The target, a DUF503 domain-containing protein from Chloroflexota: MYVSGVTIRFSIKWSKSLKDKRSFTNSFKKKLQSKFNISISEIDDIDSIKFAHFGIVTTASSYKIISNRINKIYEYLNKSYLEAEMIKLEKFDLS

The starting binder, a nanobody: QVQLVESGGGLVQAGGSLRLSCAASGSIVSLSVVGWYRQAPGKQRELVAAIIFFGSTAYADSVKGRFTISRDNAKNTVYLQMNSLKPGDTAVYYCNLVEFKYGRASRYWGQGTQVTVSS

Structure prediction before any mutation:
């Protein structure tokens, strides 16, 4: 069994309320879950209006499968500019 | 500082059950990824069960249907219920917590608890 993921932090400069932030965070989570078999949650910056910090975790029975999925997620995040500025992106492996 | 205290290991007959506990302090288990690893003598450490955000779980094929990972957020504790134990389950079992801060995953280990399954 393999468990790996990505952490990502956004700066949401246009956000002026928790409602604004939630609009961004809900949209981001929904979009990513629609493309990949993952679990995603905010892992820090919970009370921040201007920042969102996500952990993205996936599991697979083979290293080939999980490695390819993580690489595709990483490529998607690097190619996509969403409504916010990505200020940090890191891979991790729990296996 | 994050600390993990494992308990619940011991000697049990094949077919028996044990429940391992991992009590965490200095970090919040519900915001973390928590896993149970095991290491038998002369073998590499392997991940056997993990509990992820919102309570999603994953298991190694060798323990599926026999082991159950669970979480008590009020006690900040993760459990591994081990049923139908086999001699091949004999190992030191380690709790591992991954904490996320500022785009980093920081990994913490317990000291381990011995599980011995006699035939």
């Amino acid at each position: 069994m393999y468990v790996s993921g990505v952490t990502i932090r956004f700066s949401i400069k246009w956000s002026k309320s928790l409602k604004d932030k939630r609009s961004f965070t809900n949209s981001f989570k929904k979009k990513l879950q629609s493309k990949f078999n993952i679990s995603i949650s905010e892992i820090d910056d919970i009370d921040s209006i201007k920042f969102a910090h996500f952990g993205i975790v996936t599991t697979a029975s083979s290293y080939k499968i999980i490695s390819n999925r993580i690489n595709k997620i990483y490529e998607y995040l690097n190619k996509s500019y969403l409504e916010a500025e990505m200020i940090k992106l890191e891979k991790f492996d729990l296996s | 500082q994050v600390q993990l205290v494992e308990s619940g290991g011991g000697l049990v007959q094949a077919g028996g059950s044990l429940r391992l506990s991992c009590a965490a302090s200095g970090s919040i288990v519900s915001l973390s990824v928590v896993g149970w690893y095991r290491q038998a003598p002369g073998k590499q450490r392997e991940l056997v069960a993990a509990i992820i955000f919102f309570g999603s779980t994953a298991y190694a094929d060798s323990v599926k249907g026999r082991f159950t990972i669970s979480r008590d957020n009020a006690k900040n504790t993760v459990y591994l219920q081990m049923n139908s134990l086999k001699p091949g389950d004999t190992a030191v079992y380690y709790c591992n917590l991954v904490e996320f801060k500022y785009g980093r995953a920081s990994r913490y280990w317990g000291q381990g608890t011995q599980v011995t399954v006699s035939s």

The site lay mostly on the target's strands, where Val3, Ile40, Ile43, Val57 and Phe92 offered nonpolar surface among the small polar Thr7, Ser39, Ser41 and Thr59. Target Met1 and Leu94 sat near the chain ends. The nanobody met this site mainly with its CDR2 and CDR3 loops and some framework residues. Numbering is sequential along each chain, not by an antibody scheme.

Every structure and binding effect described here was computed, not measured. Each design was compared with the reference, the best design up to that point.

## Design 1

This design had leucine in place of both Ile52 and Phe54 in CDR2, and glutamine in place of Arg107 in CDR3. Ile52 had touched target Val57 and Phe54 target Ser41, while Arg107 lay against target Leu94 and hydrogen-bonded to its backbone.

The result was a predicted gain, making this the reference. Leu52 reached target Ser39 and Thr59 as well as Val57, and binder Phe53 gained a backbone hydrogen bond to Ser39. Leu54 made no steady contact, and Gln107 kept only the packing. Broader coverage by Leu52 may have helped, but no replacement was isolated.

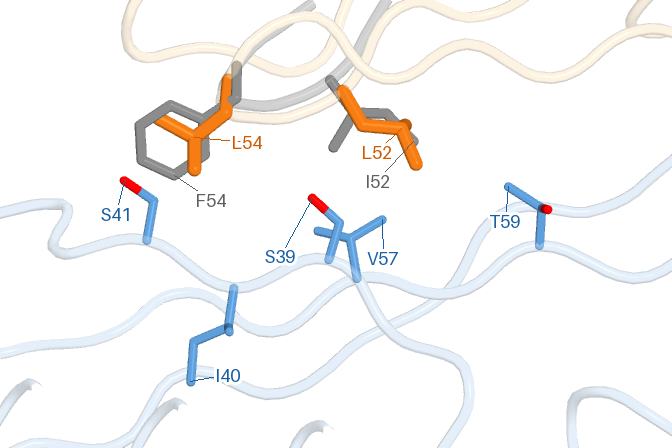
Leucines at binder positions 52 and 54 near target Ser39, Ser41, Val57 and Thr59, with old side chains gray, new ones orange and target residues blue. Only one of the repeated predictions is pictured each time, with dashes for its possible hydrogen bonds; the discussion ignores those that don't recur across predictions.

## Design 2

Next came aspartate in place of Ser56, tyrosine in place of Phe100 and leucine in place of Arg104. Phe100 had rested against target Thr7, Ile43 and Phe92; Ser56 and Arg104 only grazed target Ser39 and Glu90, respectively.

The design came out far behind in the prediction, with no reliable pose. Tyrosine's hydroxyl may have suited the largely nonpolar patch poorly, though the other replacements could have contributed.

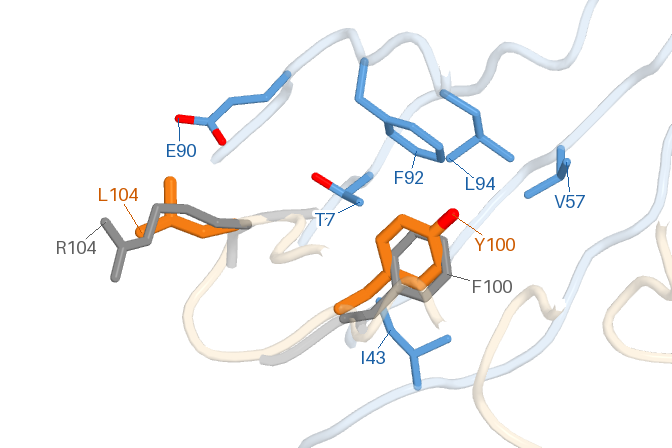
Binder Tyr100 and Leu104 with target Thr7, Ile43, Glu90 and Phe92.

## Design 3

CDR2 received proline in place of Phe53 and aspartate in place of Gly55, and CDR3 glycine in place of Tyr102. Phe53 had covered target Ser39, Ile40, Ser41, Ile43, Gly55 and Val57. Binder Gly55 had no steady partner, and Tyr102 brushed target Asp44 and Lys88.

A large predicted loss followed, and the binder could not be placed confidently. Proline, lacking both the aromatic ring and a backbone NH, was the likeliest cause.

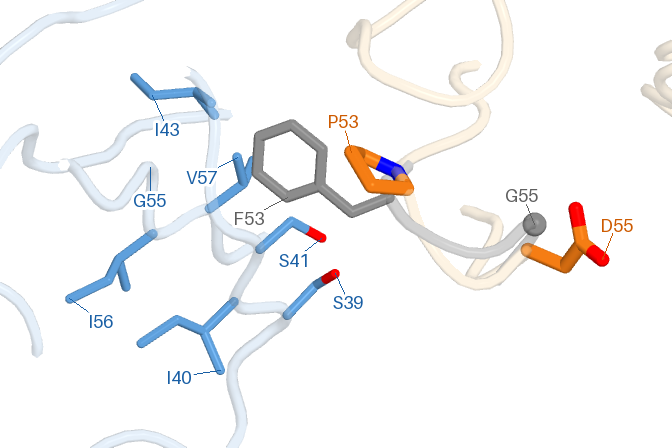
Binder Pro53 and Asp55 beside target Ser39, Ile40, Ser41, Ile43 and Val57.

## Design 4

The sole replacement was tyrosine in place of Phe53, whose ring lay among target Ile40, Ile43 and Val57.

That added hydroxyl brought a large predicted loss and left the pose uncertain. The ring probably occupied a snug space with neither room nor a hydrogen-bond partner for an extra oxygen.

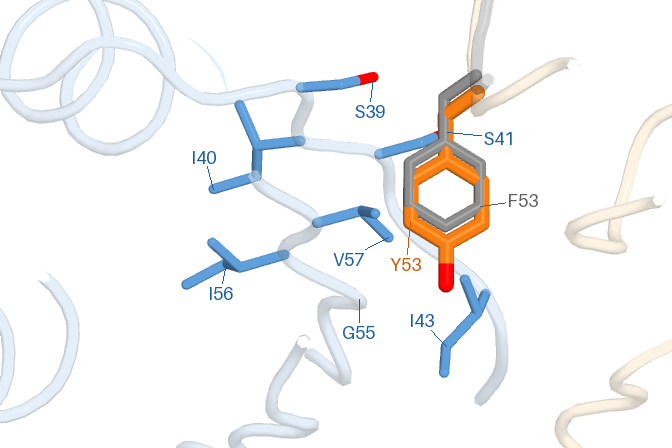
Binder Tyr53 with target Ile40, Ser41, Ile43, Gly55 and Val57.

## Design 5

Histidine in place of Phe53 was combined with glycine in place of Ser56 and methionine in place of Tyr102. Of the old residues, only Phe53 had substantial contact, across the target's Ser39 to Ile43 strand and Val57.

In the prediction it fell far behind, without a dependable pose. Burying histidine's polar ring was plausibly costly, although that replacement was not tested alone.

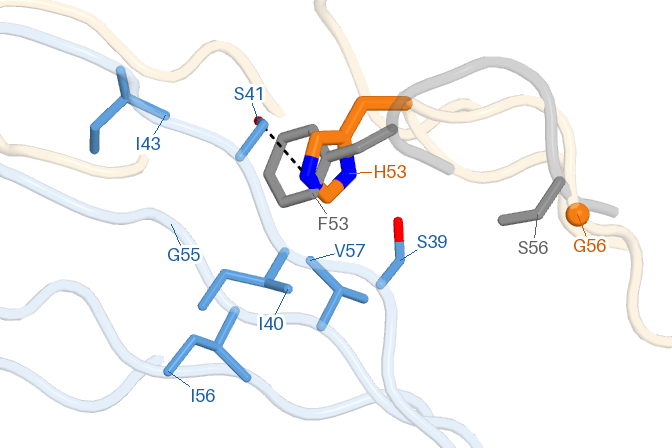
Binder His53 and Gly56 near target Ser39, Ile40, Ile43 and Val57.

## Design 6

CDR3 took leucine in place of Phe100, tryptophan in place of Ala105 and methionine in place of Gln107. Phe100 and Ala105 had both touched target Phe92, and Gln107 target Leu94.

This gave a predicted loss. Leu100 kept target Thr7 and Ile43 but no longer reached Phe92. Trp105 touched Thr7 and Phe92, and Met107 stayed on Leu94. Extra bulk nearby may not have compensated for the missing ring at 100.

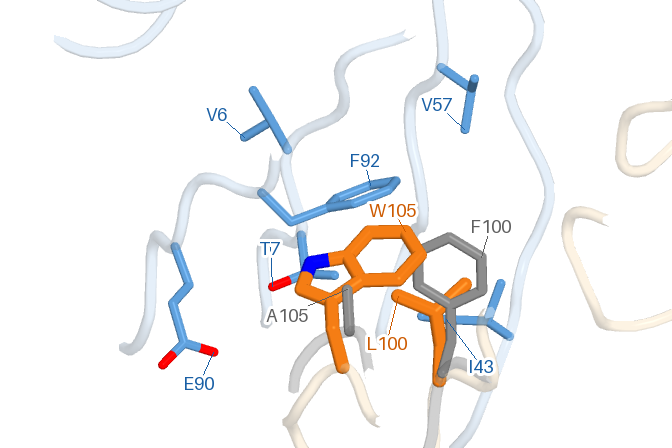
Binder Trp105 and Leu100 with target Thr7, Ile43 and Phe92.

## Design 7

Here glutamine stood in place of Leu52, which had spanned target Ser39, Val57 and Thr59.

The predicted loss was large, and no trustworthy pose emerged. Despite the nearby target hydroxyls, this position seemed to need a nonpolar side chain against Val57.

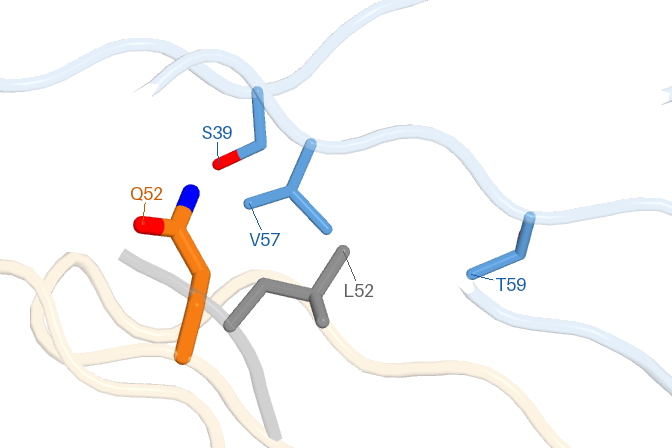
Binder Gln52, laid onto the earlier design's pose, with target Ser39, Val57 and Thr59.

## Design 8

This design put proline in place of Ala105, a CDR3 residue resting on target Phe92.

It came out far ahead in the prediction and became the reference. Pro105 touched the same Phe92, so new partners did not explain the gain. Proline restricts the backbone and stacks well on aromatic rings, so it may have steadied the loop or improved that contact.

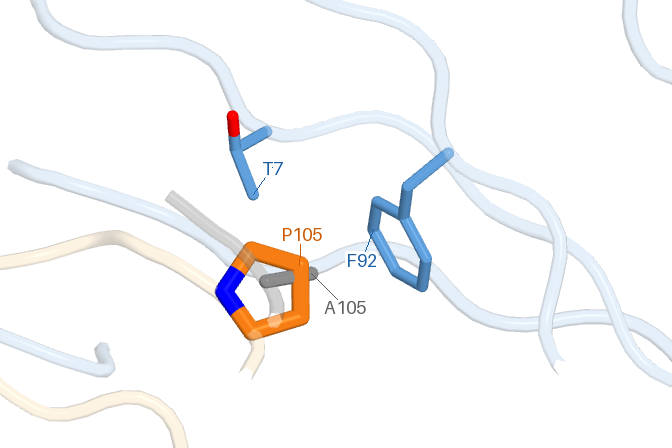
Binder Pro105 with target Thr7 and Phe92.

## Design 9

The replacements were glycine in place of Phe100, tyrosine in place of Arg104 and asparagine in place of Gln107. Phe100 had touched target Ile43 and Phe92, Arg104 skimmed target Lys88, and Gln107 lay on target Leu94.

Together they produced a large predicted loss. Gly100 and Tyr104 hydrogen-bonded to target His53 and Lys88, respectively, but the packing at 100 and 107 vanished, and binder Phe53 lost target Ser39 and Ile40. New hydrogen bonds apparently could not repay the lost packing.

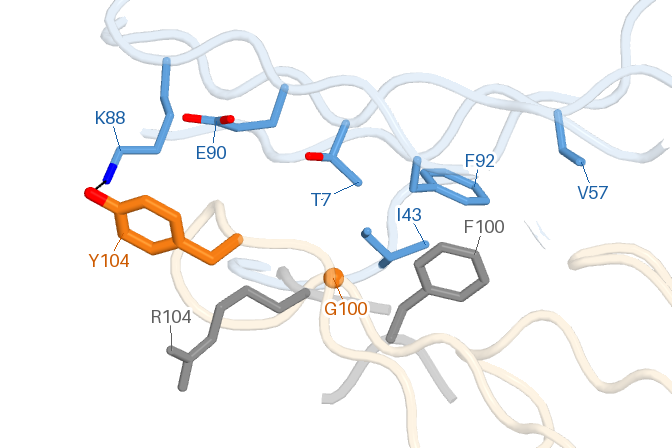
Binder Gly100 and Tyr104 with target Ile43, Lys88 and Phe92.

## Design 10

CDR1 received alanine in place of Ser32, which had no steady contact with the target.

The prediction was essentially unchanged, and the reference stayed. Ala32 also made no lasting contact, consistent with a position outside the interface.

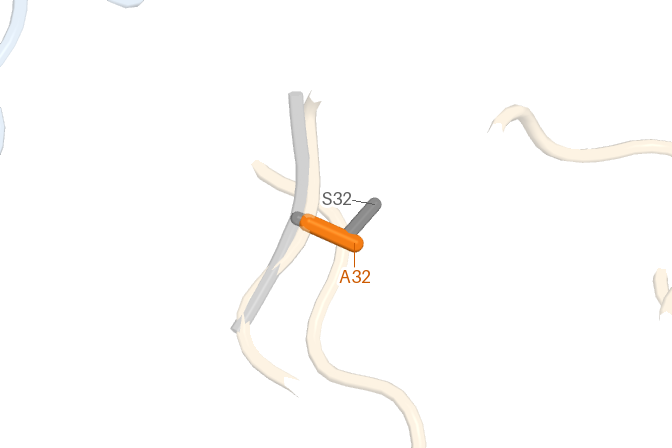
Binder Ala32, with no target residue close enough to draw.

## Design 11

This design carried histidine in place of Leu52, glycine in place of Leu54 and isoleucine in place of Phe100. Leu52 had touched target Ser39 and Thr59, Leu54 grazed target Ile40, and Phe100 met target Ile43 and Phe92.

It landed far behind in the prediction, its pose unresolved. Polarity at 52 and a missing ring at 100 were both plausible causes.

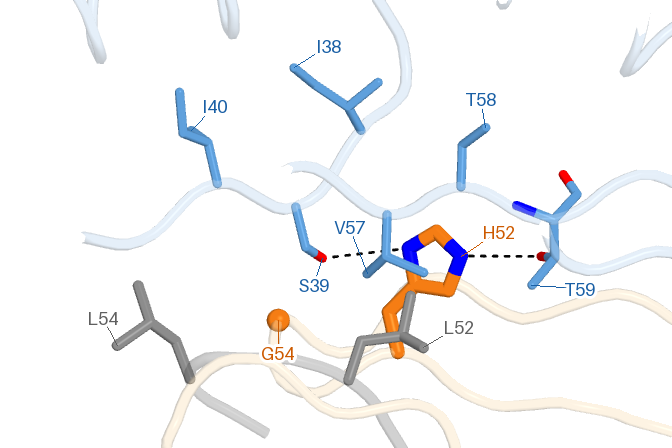
Binder His52 and Gly54 near target Ser39, Ile40, Val57 and Thr59.

## Design 12

Alanine in place of Ser32 returned, with phenylalanine in place of Leu54 and aspartate in place of Gly55. Of the old residues, only Leu54 had even brushed the target, at Ile40.

A predicted gain made this the reference. The restored Phe54 lay against target Ser41, while Ala32 and Asp55 had no steady partners. Elsewhere, binder Tyr37 and Gly103 gained hydrogen bonds to target Leu94 and His53, respectively. Since Ala32 alone had been neutral, the benefit probably came from Phe54, Asp55 or both.

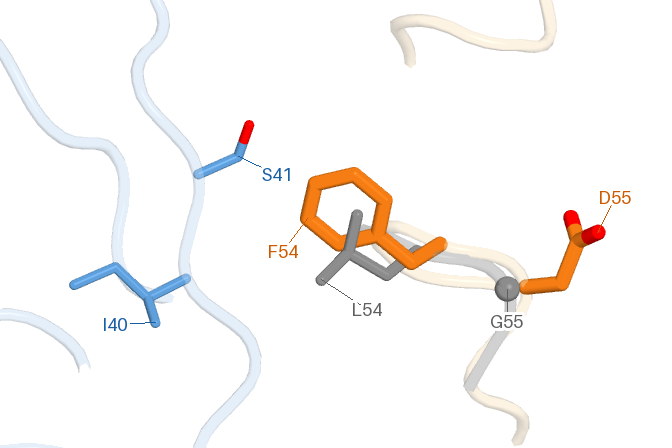
Binder Phe54 and Asp55 with target Ile40 and Ser41.

## Design 13

CDR2 took glutamine in place of Ala50, tryptophan in place of Leu52 and leucine in place of Phe53. Ala50 had grazed target Met1, while Leu52 and Phe53 both lay on target Ser39 and Val57.

The outcome was a large predicted loss with no credible pose. Enlarging two residues while shrinking another may have spoiled the loop's fit.

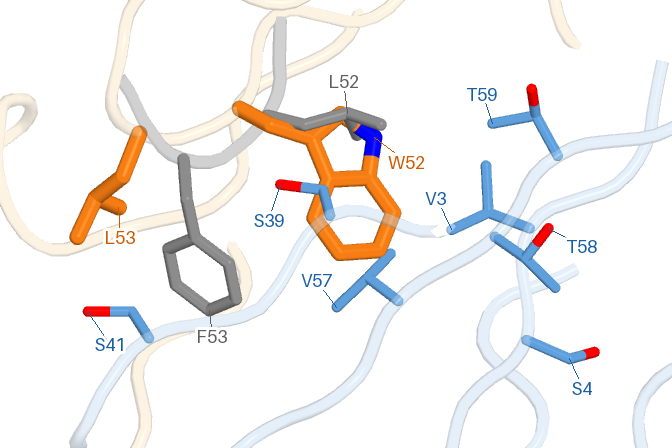
Binder Leu53 and Trp52, laid onto the earlier design's pose, with target Ser39, Ser41, Val57 and Thr59.

## Design 14

Alanine in place of Ser56 accompanied valine in place of Ala58 and histidine in place of Gln107. Ser56 had no steady partner, Ala58 touched target Met1 and Thr59, and Gln107 touched target Leu94.

The prediction put this design far behind. Val58 and His107 kept those contacts, and His107 added a hydrogen bond to the backbone of target Asp93. However, binder Leu52 lost target Thr59, and binder Phe53 its bond to target Ser39. The bulkier valine may have nudged CDR2 out of position.

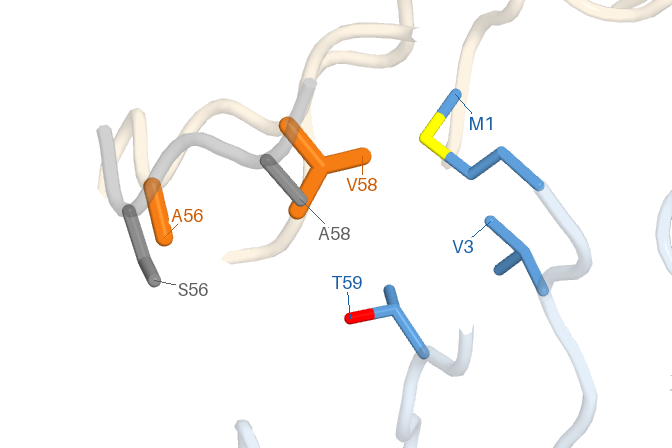
Binder Val58 and Ala56 with target Met1, Val3 and Thr59.

## Design 15

This design used asparagine in place of Leu52, leucine in place of Phe100 and histidine in place of Tyr102. Leu52 had covered target Ser39, Val57 and Thr59, Phe100 met target Ile43 and Phe92, and Tyr102 brushed target Asp44.

The predicted loss was large and the pose unreliable. Leu100 had still allowed a pose in design 6, so suspicion fell mainly on the polar Asn52.

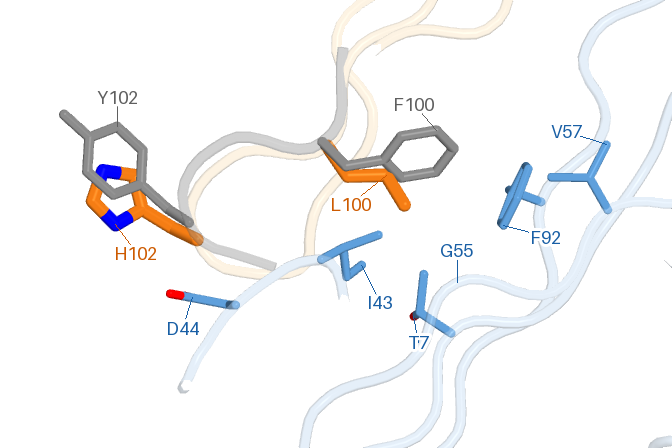
Binder Leu100 and His102, laid onto the earlier design's pose, with target Ile43, Asp44 and Phe92.

## Design 16

Proline in place of Ala50 was joined by leucine in place of both Phe53 and Tyr102. Ala50 and Tyr102 had skimmed target Met1 and Asp44, respectively, while Phe53 stretched from target Ser39 to Ile43.

It came out far behind in the prediction. Pro50 touched target Met1 and Val3, and Leu102 still brushed Asp44. Leu53 kept most of the ring's partners but missed target Ile43, and binder Gln107 lost target Leu94. Leucine may have been too short, or proline may have distorted CDR2.

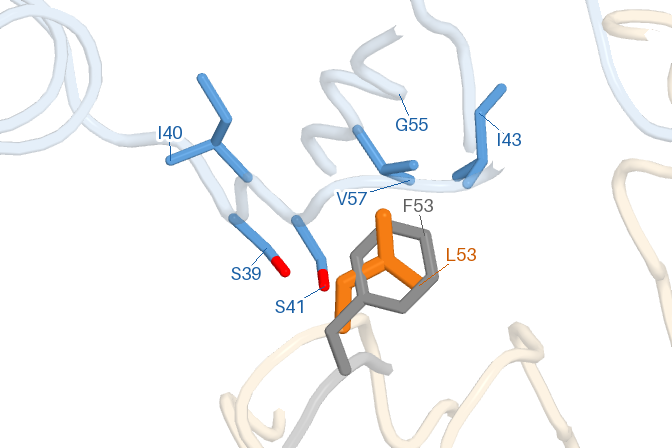
Binder Leu53 with target Ser39, Ile40, Ser41, Ile43 and Val57.

## Design 17

The single replacement was arginine in place of Tyr102, which had only grazed target Asp44.

No appreciable change was predicted, and the reference stayed. Arg102 merely skimmed target Asp44 and His53, suggesting that a nearby opposite charge added little without a steady salt bridge.

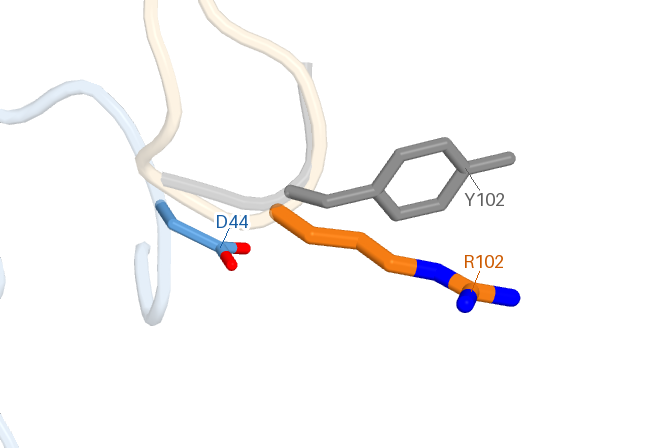
Binder Arg102 with target Asp44.

## The interface as a whole

The best overall was design 12: QVQLVESGGGLVQAGGSLRLSCAASGSIVSLAVVGWYRQAPGKQRELVAAILFFDSTAYADSVKGRFTISRDNAKNTVYLQMNSLKPGDTAVYYCNLVEFKYGRPSQYWGQGTQVTVSS

It carried Ala32, Leu52, Asp55, Pro105 and Gln107, with Phe54 restored. It came out far ahead of the start in the prediction, with a confidently modelled interface.

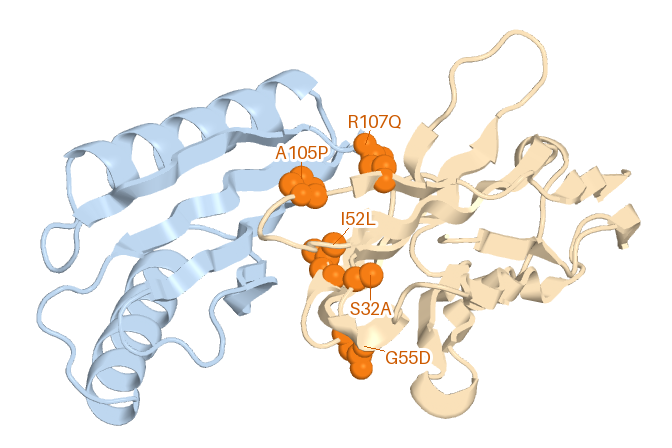
The whole final complex, with the target pale blue, the binder pale orange and side chains that differ from the start as orange spheres.

The predictions favored close nonpolar packing on the target's strands. In CDR2, that meant leucine at 52 over target Val57, phenylalanine at 53 reaching target Ile43, probably phenylalanine at 54 on target Ser41, and perhaps a small residue at 58. In CDR3, they favored phenylalanine at 100 and proline at 105 around target Phe92, with proline giving the clearest isolated gain. Binder Tyr37, Val98 and Gln107 held target Leu94, and binder Leu47 covered the target's N-terminus. Positions 32 and 102 tolerated the single replacements tried.

The predictions argued against polar side chains at 52 and 53, even one added hydroxyl at 53, and against trading packing for hydrogen bonds. Every design lacking Phe100 also fell behind, although each carried other replacements too.